# Side-chain edits in a minibinder for a putative pre-16S rRNA nuclease

Target, a putative pre-16S rRNA nuclease from the Terrabacteria group: MIYLGLDLGSKTLGISISDRTSTIATSLDVIRYKDYDDLLESLSKIVIERKVDSFVLGNPINLDGSLSKRSEETFKFKKLLEEKFSKDVYMQDERLSTVEAERILISNDTKRKNRKKVIDKVAATIILQGYLDRSNNEK

Starting binder, 67 residues: SLDAVARMFLRGFFAAAREHERQGREPDERRMTRIMFEKMFLAWDAEERGDDAEVERYFQEFLRAIQ

Here is the predicted structure of the unmutated complex.
């Protein structure tokens, strides 16, 4: 089963992908977007090309553990993915909120902004690998 | 490359998280992620200078800090 791991940022989507055995997550790409319609269209190309079976979407919680505005937006995106692709979307908590905070700090540092693509892919890989490890340990 | 350094740090991150769980410890992902990015940025600076020894040093500092 091939999973696509997703890290939804405010202007970018970090993307990771699993192998066919659902064991190892690797960084795939980053999509810059202005609206969800363009984002879903770009995702559609990846889903078809890579034969993606399911999604793992990071759920960013505030540092104090409360639901964030970003968590609410992430749940809206989950619904859009389910409607567009008719595929399961699994939520993976908490690893994303810490990476999200670091990403915001870094995006304001002109010395380091050229590293943003790799950071976004790292975030998506952390999300997907965490899900895969938990799923495999429950067997 | 920047991607290669990131892959190395990610492997270390996941290995530590799995070891914590094997030991019955809940991995502190927030702290581990913060340390990872701090050391990874320094390692990326070293990588851009071609200083492989310094890349390795920052990676080992990272592993030590999250073990």
């Amino acid at each position: 089963m091939i999973y696509l791991g997703l890290d939804l940022g405010s202007k970018t989507l970090g993307i990771s992908i699993s192998d066919r055995t659902s064991t190892i997550a690797t960084s795939l790409d980053v999509i810059r977007y202005k609206d969800y319609d363009d984002l879903l269209e770009s995702l559609s190309k990846i889903v078809i090309e890579r034969k993606v079976d399911s999604f793992v979407l990071g759920n960013p919680i505030n540092l104090d553990g409360s639901l964030s505005k970003r968590s609410e937006e992430t749940f809206k995106f989950k619904k859009l993915l389910e409607e567009k692709f008719s595929k399961d979307v699994y939520m993976q908590d908490e690893r994303l909120s810490t990476v999200e905070a670091e990403r915001i700090l870094i995006s304001n540092d002109t010395k380091r902004k050229n590293r943003k693509k790799v950071i976004d892919k790292v975030a998506a890989t952390i999300i997907l690998q965490g899900y895969l490890d938990r799923s495999n340990n429950e067997k | 490359s920047l991607d290669a350094v990131a892959r190395m740090f990610l492997r270390g991150f996941f290995a530590a998280a799995r070891e914590h769980e094997r030991q019955g410890r809940e991995p502190d992902e927030r702290r581990m992620t913060r340390i990872m990015f701090e050391k990874m940025f320094l390692a990326w600076d070293a990588e851009e200078r071609g200083d492989d020894a310094e890349v390795e040093r920052y990676f080992q500092e990272f592993l030590r800090a999250i073990q």

The starting site centered on a target helix bearing the nonpolar Val118, Ile119, Val122 and Ile126. The binder met it with Leu10 and Phe14 from helix 1 and Phe37, Phe41 and Trp44 from helix 2. Salt bridges bordered this patch, joining binder Asp3 to target Lys121, Arg18 to Asp133, and Asp45 and Glu48 to Arg115.

All complexes were modeled, so structures and binding outcomes alike are predictions rather than measurements. Each variant was compared with the template, the best design up to that point. Edits always refer to the binder.

## Leu10Asn and Phe41Leu

Leu10Asn with Phe41Leu made predicted binding far worse. Leu10 had rested on target Val122, Thr125 and Ile126, and Phe41 on Ile119. The variant could not be placed reliably, perhaps because a polar amide and a smaller side chain covered this nonpolar surface poorly.

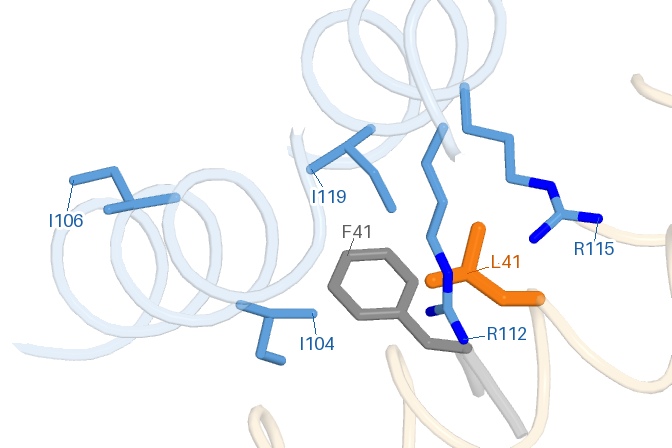
Phe41Leu near target Ile104, Arg115 and Ile119, with the old side chain gray, the new one orange and target residues blue. Each close-up shows one of several predicted models, with close polar atoms joined by dashes; the discussion ignores those that don't recur across predictions.

## Asp3Ala and Phe37Tyr

All told, the Asp3Ala and Phe37Tyr variant was predicted to bind far more weakly. Alanine could not keep the salt bridge to target Lys121, and tyrosine added a hydroxyl to a ring that had lain against Ile119 and Val122. Either might explain why no dependable binding position emerged.

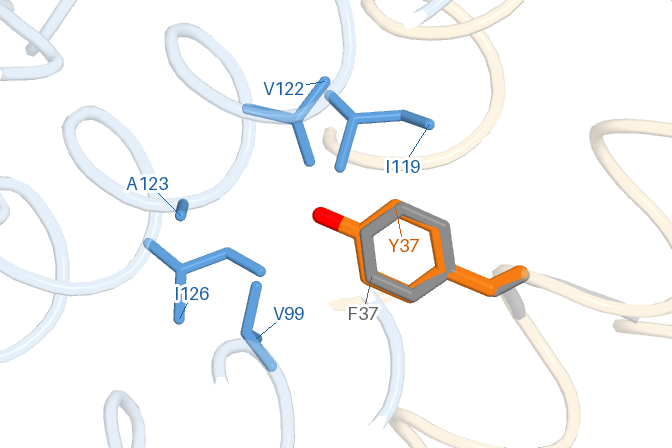
Phe37Tyr, overlaid on the template pose, near target Ile119, Val122 and Ile126.

## Val5Ile and Trp44Phe

When Val5Ile and Trp44Phe were applied, predicted binding strengthened. Position 5 had no lasting target contact before or after. Phe44 kept tryptophan's contacts with target Arg115 and Val118 but lost Ile119. The smaller ring may have fitted better, though the contacts did not explain the gain. This variant became the template.

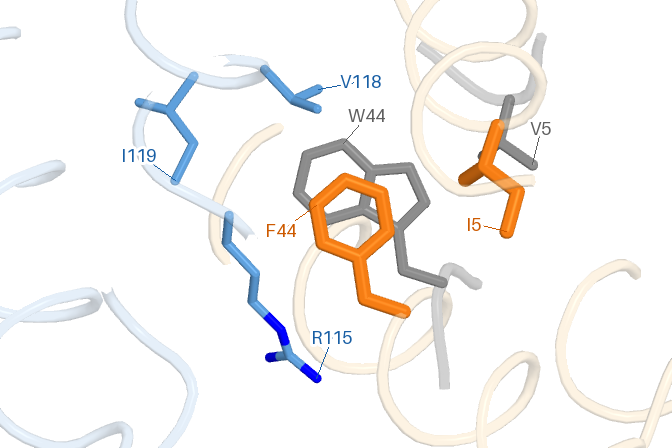
Trp44Phe and Val5Ile, with target Arg115, Val118 and Ile119.

## Leu10Lys and Glu38Met

As for Leu10Lys with Glu38Met, predicted binding ended up far worse. The binder's placement became uncertain. Glu38 had lacked a steady partner, so the likelier cause was a charged lysine where leucine had covered target Val122, Thr125 and Ile126.

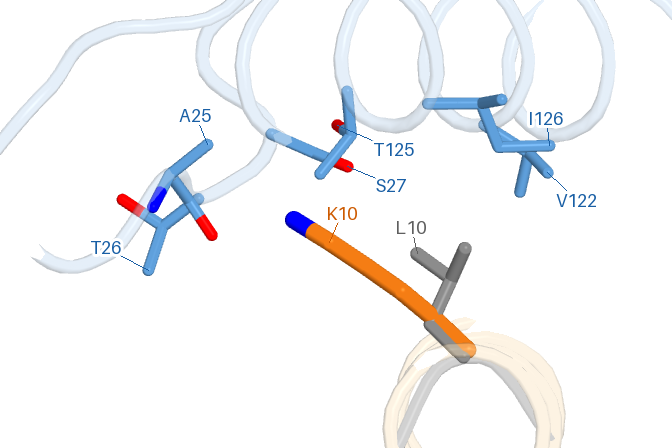
Leu10Lys, overlaid on the template pose, near target Val122, Thr125 and Ile126.

## Met36Lys and Glu48Tyr

Met36Lys and Glu48Tyr together lowered predicted binding sharply. Met36 had grazed target Val122 and Ile126, while Glu48 had formed salt bridges with Lys111 and Arg115. Adding charge beside the nonpolar patch and removing it beside the basic one could both have contributed. The model gave no trustworthy arrangement.

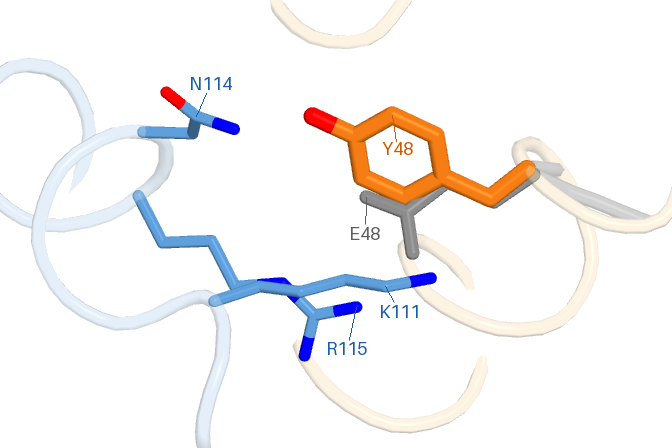
Glu48Tyr, overlaid on the template pose, near target Lys111 and Arg115.

## Ala6Val and Arg30Gln

Overall, the Ala6Val and Arg30Gln variant was expected to bind more weakly. Valine, like alanine, only brushed target Val118 and Val122, and position 30 traded Leu63 for Glu100. Contacts appeared elsewhere, including binder Phe13 with Ile126, but apparently did not offset the loss of Leu10's contact with Ile126 and Glu48's salt bridge to Arg115.

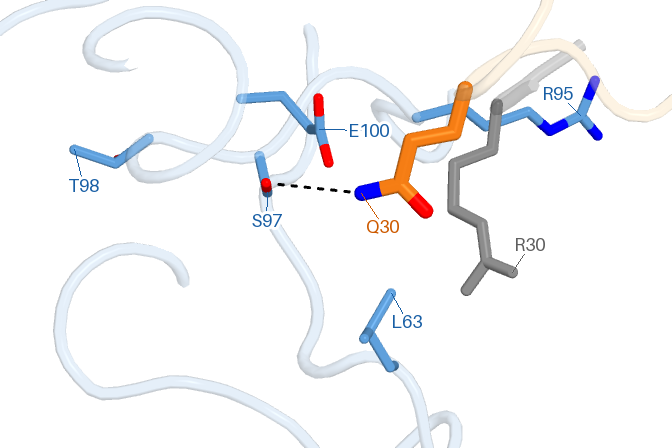
Arg30Gln near target Leu63 and Glu100.

## Leu10Tyr and Arg34Met

With Leu10Tyr and Arg34Met applied, predicted binding weakened greatly. The binder adopted a different pose. Tyr10 lay against target Ile126 and Gly130, abandoning Val122 and Thr125, while Met34 reached Ile104 where arginine had had no regular partner. The ring may have been too bulky for leucine's place.

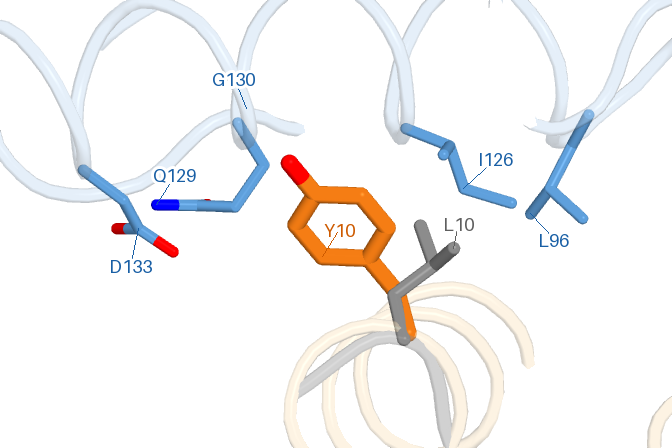
Leu10Tyr near target Ile126 and Gly130, with the old binder overlaid on the new pose.

## Phe44Tyr and Asp45Val

For Phe44Tyr with Asp45Val, the prediction was much poorer binding. Phe44 had leaned on target Arg115 and Val118, and Asp45 had paired with Arg115. Valine could not supply that charge, and tyrosine's hydroxyl may have added a burial cost. No convincing complex was obtained.

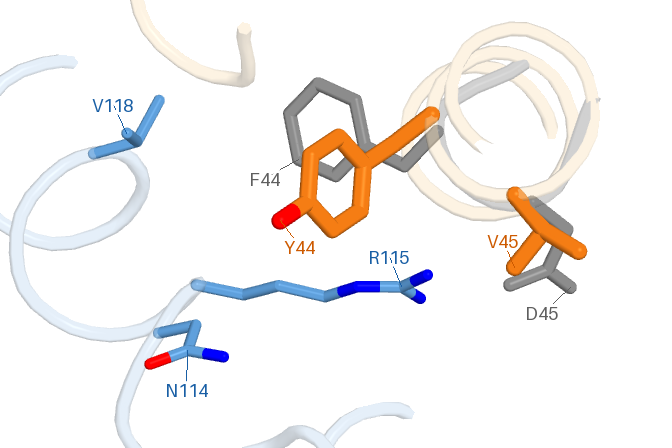
Phe44Tyr and Asp45Val, overlaid on the template pose, near target Arg115 and Val118.

## Phe41Leu and Phe44Trp

Phe41Leu combined with Phe44Trp left modeled binding far worse. The pose shifted, and position 41 exchanged target Leu105 and Ile119 for Ile104. Trp44 regained Ile119 alongside Arg115 and Val118. Both variants carrying Leu41 had now fared badly, suggesting a need for a larger side chain there, although neither isolated it.

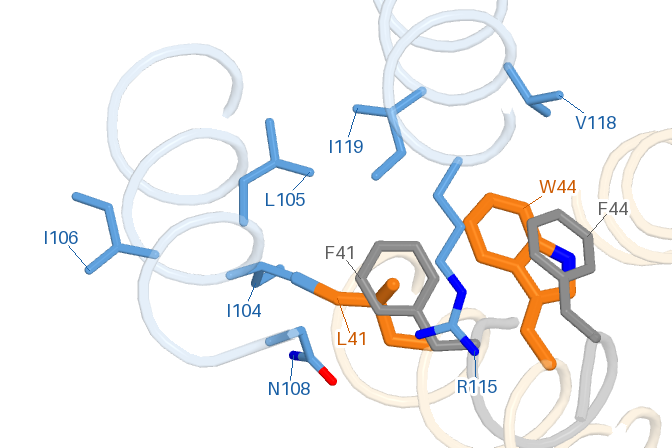
Phe41Leu and Phe44Trp among target Ile104, Leu105, Arg115, Val118 and Ile119.

## Leu10Glu and Phe44Trp

On balance, the Leu10Glu and Phe44Trp variant was predicted to bind more weakly. Glu10 kept target Val122 but lost Thr125 and Ile126, consistent with a carboxylate suiting that surface poorly. Trp44 again reached Ile119 and binder Leu2 gained Val118, apparently without compensating.

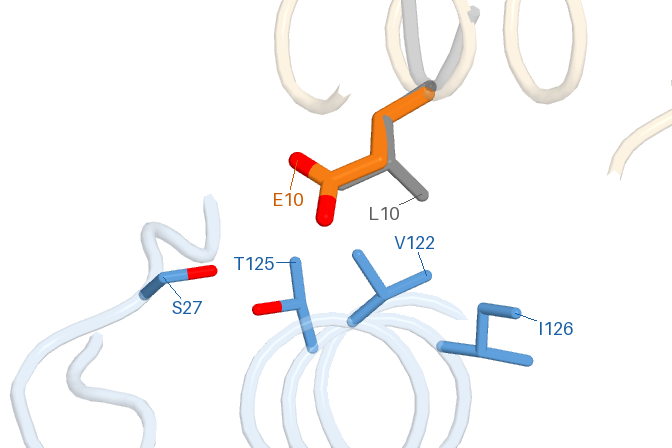
Leu10Glu near target Val122, Thr125 and Ile126.

## Arg34Asp and Glu38His

When Arg34Asp and Glu38His were introduced, predicted binding fell steeply. Neither original residue had held a steady contact, nor did His38. Asp34, however, sat close to target Glu100, so repulsion between like charges was a plausible cause.

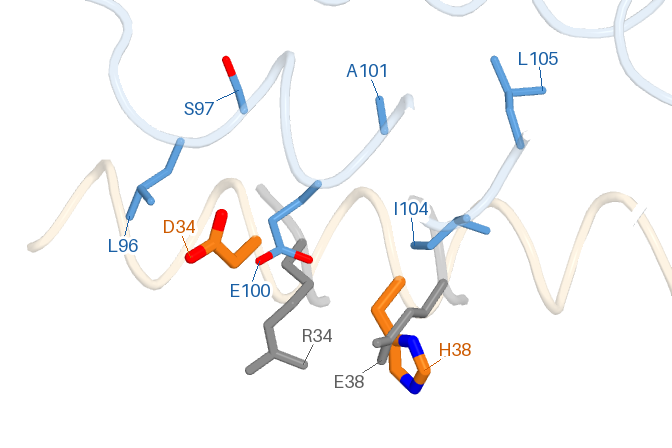
Arg34Asp and Glu38His near target Glu100, Ala101 and Ile104.

## Phe37Asn and Glu38Ala

As for Phe37Asn and Glu38Ala, the binder was expected to bind far less well. Its position on the target was unresolved. Glu38 had made no persistent contact, so the damage more probably came from replacing the ring against target Ile119 and Val122 with a small polar amide.

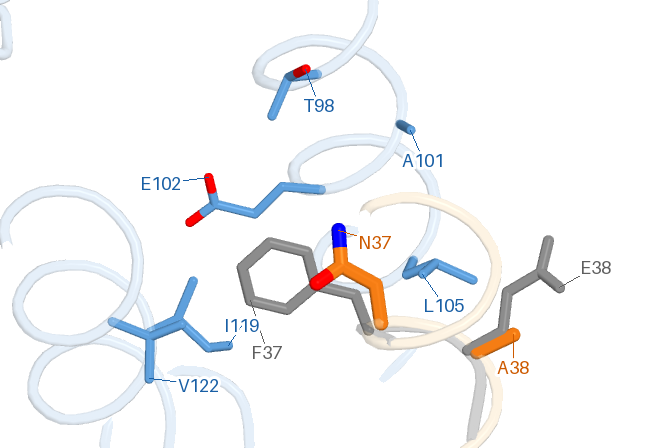
Phe37Asn and Glu38Ala, overlaid on the template pose, near target Ala101, Ile119 and Val122.

## Phe37Leu and Glu48Asp

Phe37Leu with Glu48Asp reduced predicted binding. Asp48 preserved the salt bridges to target Lys111 and Arg115. Leu37 lost Ile119 and Val122 and only skimmed Ala101 and Ile104, which suggested that nonpolar character was insufficient without phenylalanine's size and shape.

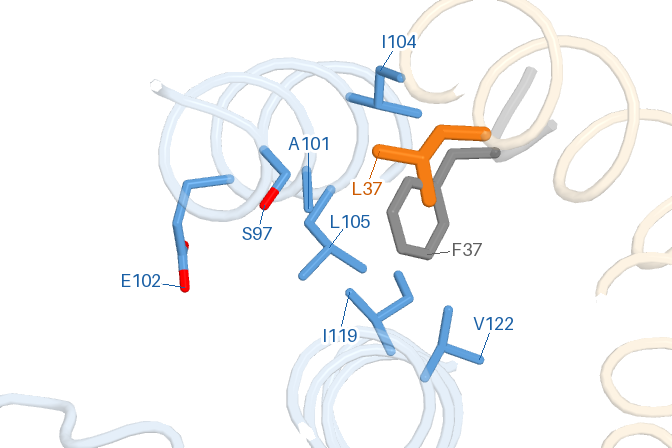
Phe37Leu among target Ala101, Ile104, Ile119 and Val122.

## Phe13Leu and Thr33Ile

All told, the Phe13Leu and Thr33Ile variant was predicted to bind more strongly. Position 13 had no steady contact in either form. Thr33 had grazed target Ile126, whereas Ile33 settled against it, plausibly extending the nonpolar interface. Binder Glu48 also switched a salt bridge from Lys111 to Arg112. Both edits entered the template.

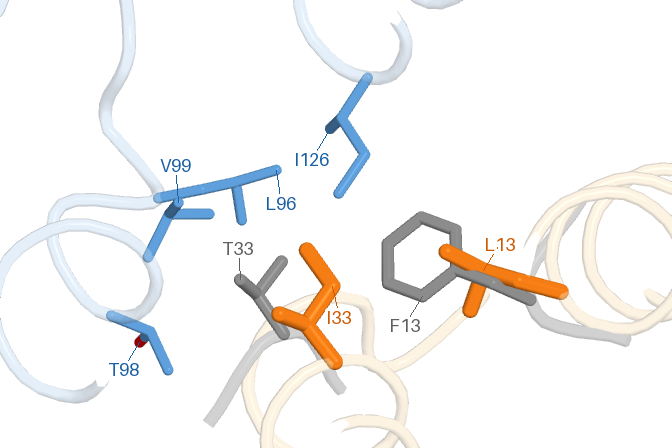
Thr33Ile and Phe13Leu near target Leu96, Val99 and Ile126.

## Arg7Asp and Phe41Trp

Once Arg7Asp and Phe41Trp were applied, modeled binding strengthened. Position 7 made no regular target contact either way. Phe41 had touched target Ile106 and Ile119; Trp41 instead lay against Ile104, Asn108, Arg112 and Arg115 and hydrogen-bonded to Asn108. An indole offers both a broad face and a hydrogen-bond donor, which probably suited this partly polar region.

Elsewhere, binder Phe37 gained Glu100, Met40 gained Val122, and Glu38 formed a salt bridge with Arg103. Both edits were carried forward.

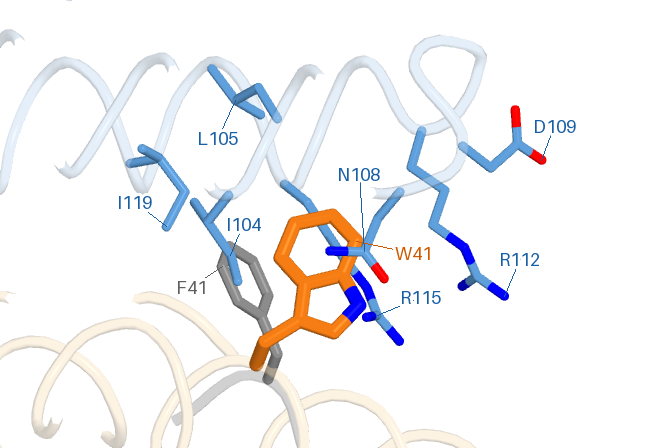
Phe41Trp among target Ile104, Asn108, Arg112 and Arg115.

## Leu10Ile and Glu38Tyr

For Leu10Ile with Glu38Tyr, predicted binding ended up much worse. Ile10 kept target Val122 and Thr125 but lost Ile126, and Tyr38 forfeited the salt bridge to Arg103. Binder Leu2, Leu13 and Phe14 also lost contacts, though Phe14 gained Gly130 and Arg18 paired with Asp133. Altered branching, lost charge or both could have been responsible.

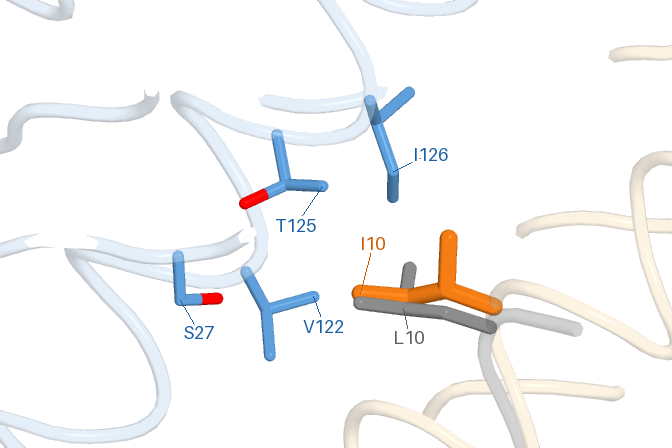
Leu10Ile near target Val122, Thr125 and Ile126.

## Phe14Trp and Arg34Met

Phe14Trp and Arg34Met brought a large drop in predicted binding. Trp14 held target Ile126 and Gln129 but lost Thr125. Arg34 had by now come to rest on Glu100 and Arg103, and methionine kept neither. Binder Arg30's salt bridge to Glu100 and the Leu13–Ile126 and Phe37–Ala101 contacts also disappeared, suggesting a wider loosening.

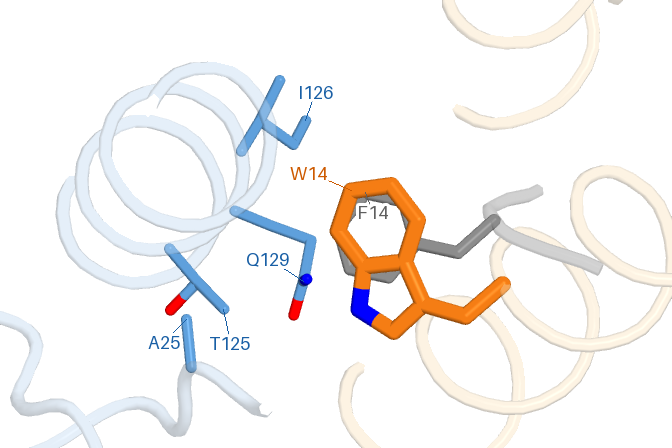
Phe14Trp near target Thr125, Ile126 and Gln129.

## Phe44Val and Asp45Ser

Overall, the Phe44Val and Asp45Ser variant was expected to bind more weakly. Both smaller side chains merely brushed target Arg115, giving up the Val118 contact and the salt bridge, which probably loosened this end of the interface. The pose shifted: binder Ile33 and Phe37 reached Thr98 and Val99, while Arg30 lost Leu96 and Glu100.

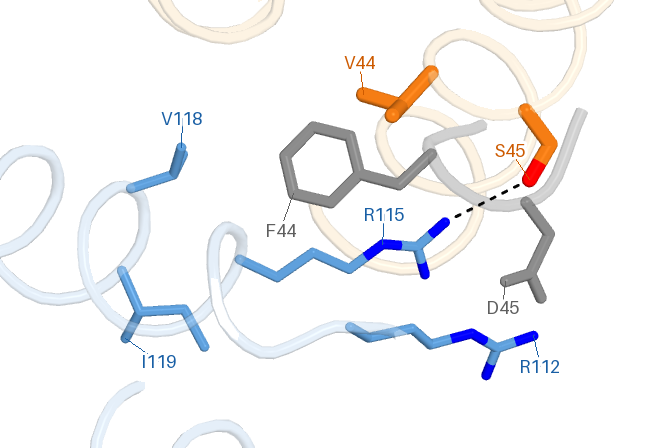
Phe44Val and Asp45Ser near target Arg115 and Val118.

## The final design

The best design was the Arg7Asp and Phe41Trp variant, which also carried Val5Ile, Phe13Leu, Thr33Ile and Trp44Phe. It was predicted to bind far better than the start, with a confidently modeled interface.

Final sequence: SLDAIADMFLRGLFAAAREHERQGREPDERRMIRIMFEKMWLAFDAEERGDDAEVERYFQEFLRAIQ

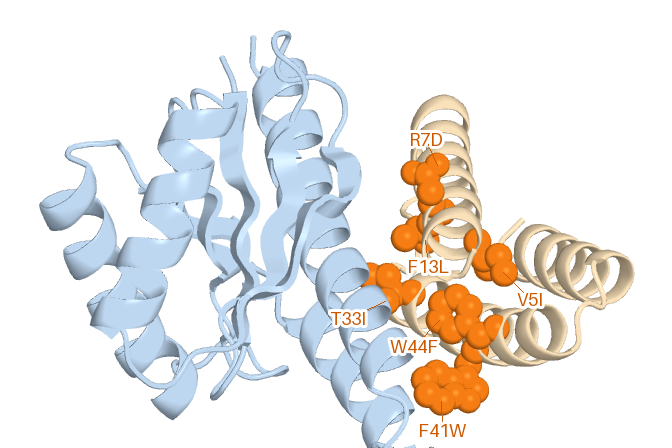
The whole final complex, with the target pale blue, the binder pale orange and side chains that differ from the start as orange spheres.

## What the target wants from a binder

Because edits came in pairs, preferences at single positions remain inferences. The predictions favored a closely fitted nonpolar core over target Ile119, Val122, Thr125 and Ile126, supplied by binder Leu10, Phe14, Ile33 and Phe37, with support from Leu13 and Met40. Toward target Arg115 they favored aromatic residues: tryptophan at 41, hydrogen-bonded to Asn108, and phenylalanine at 44, reaching Val118.

Around this core they favored complementary charges. Acidic binder residues at 3, 38, 45 and 48 faced target Lys121, Arg103, Arg112 and Arg115, while arginines at 30 and 34 lay by Glu100.

The predictions argued against polar residues in the core, smaller side chains at 37, 41 or 44, an acid beside target Glu100, and removal of the acids facing Arg115. Shape appeared to matter as much as polarity, since every variant that replaced Leu10 or Phe37 was predicted to bind worse, even when the substitute was chemically similar.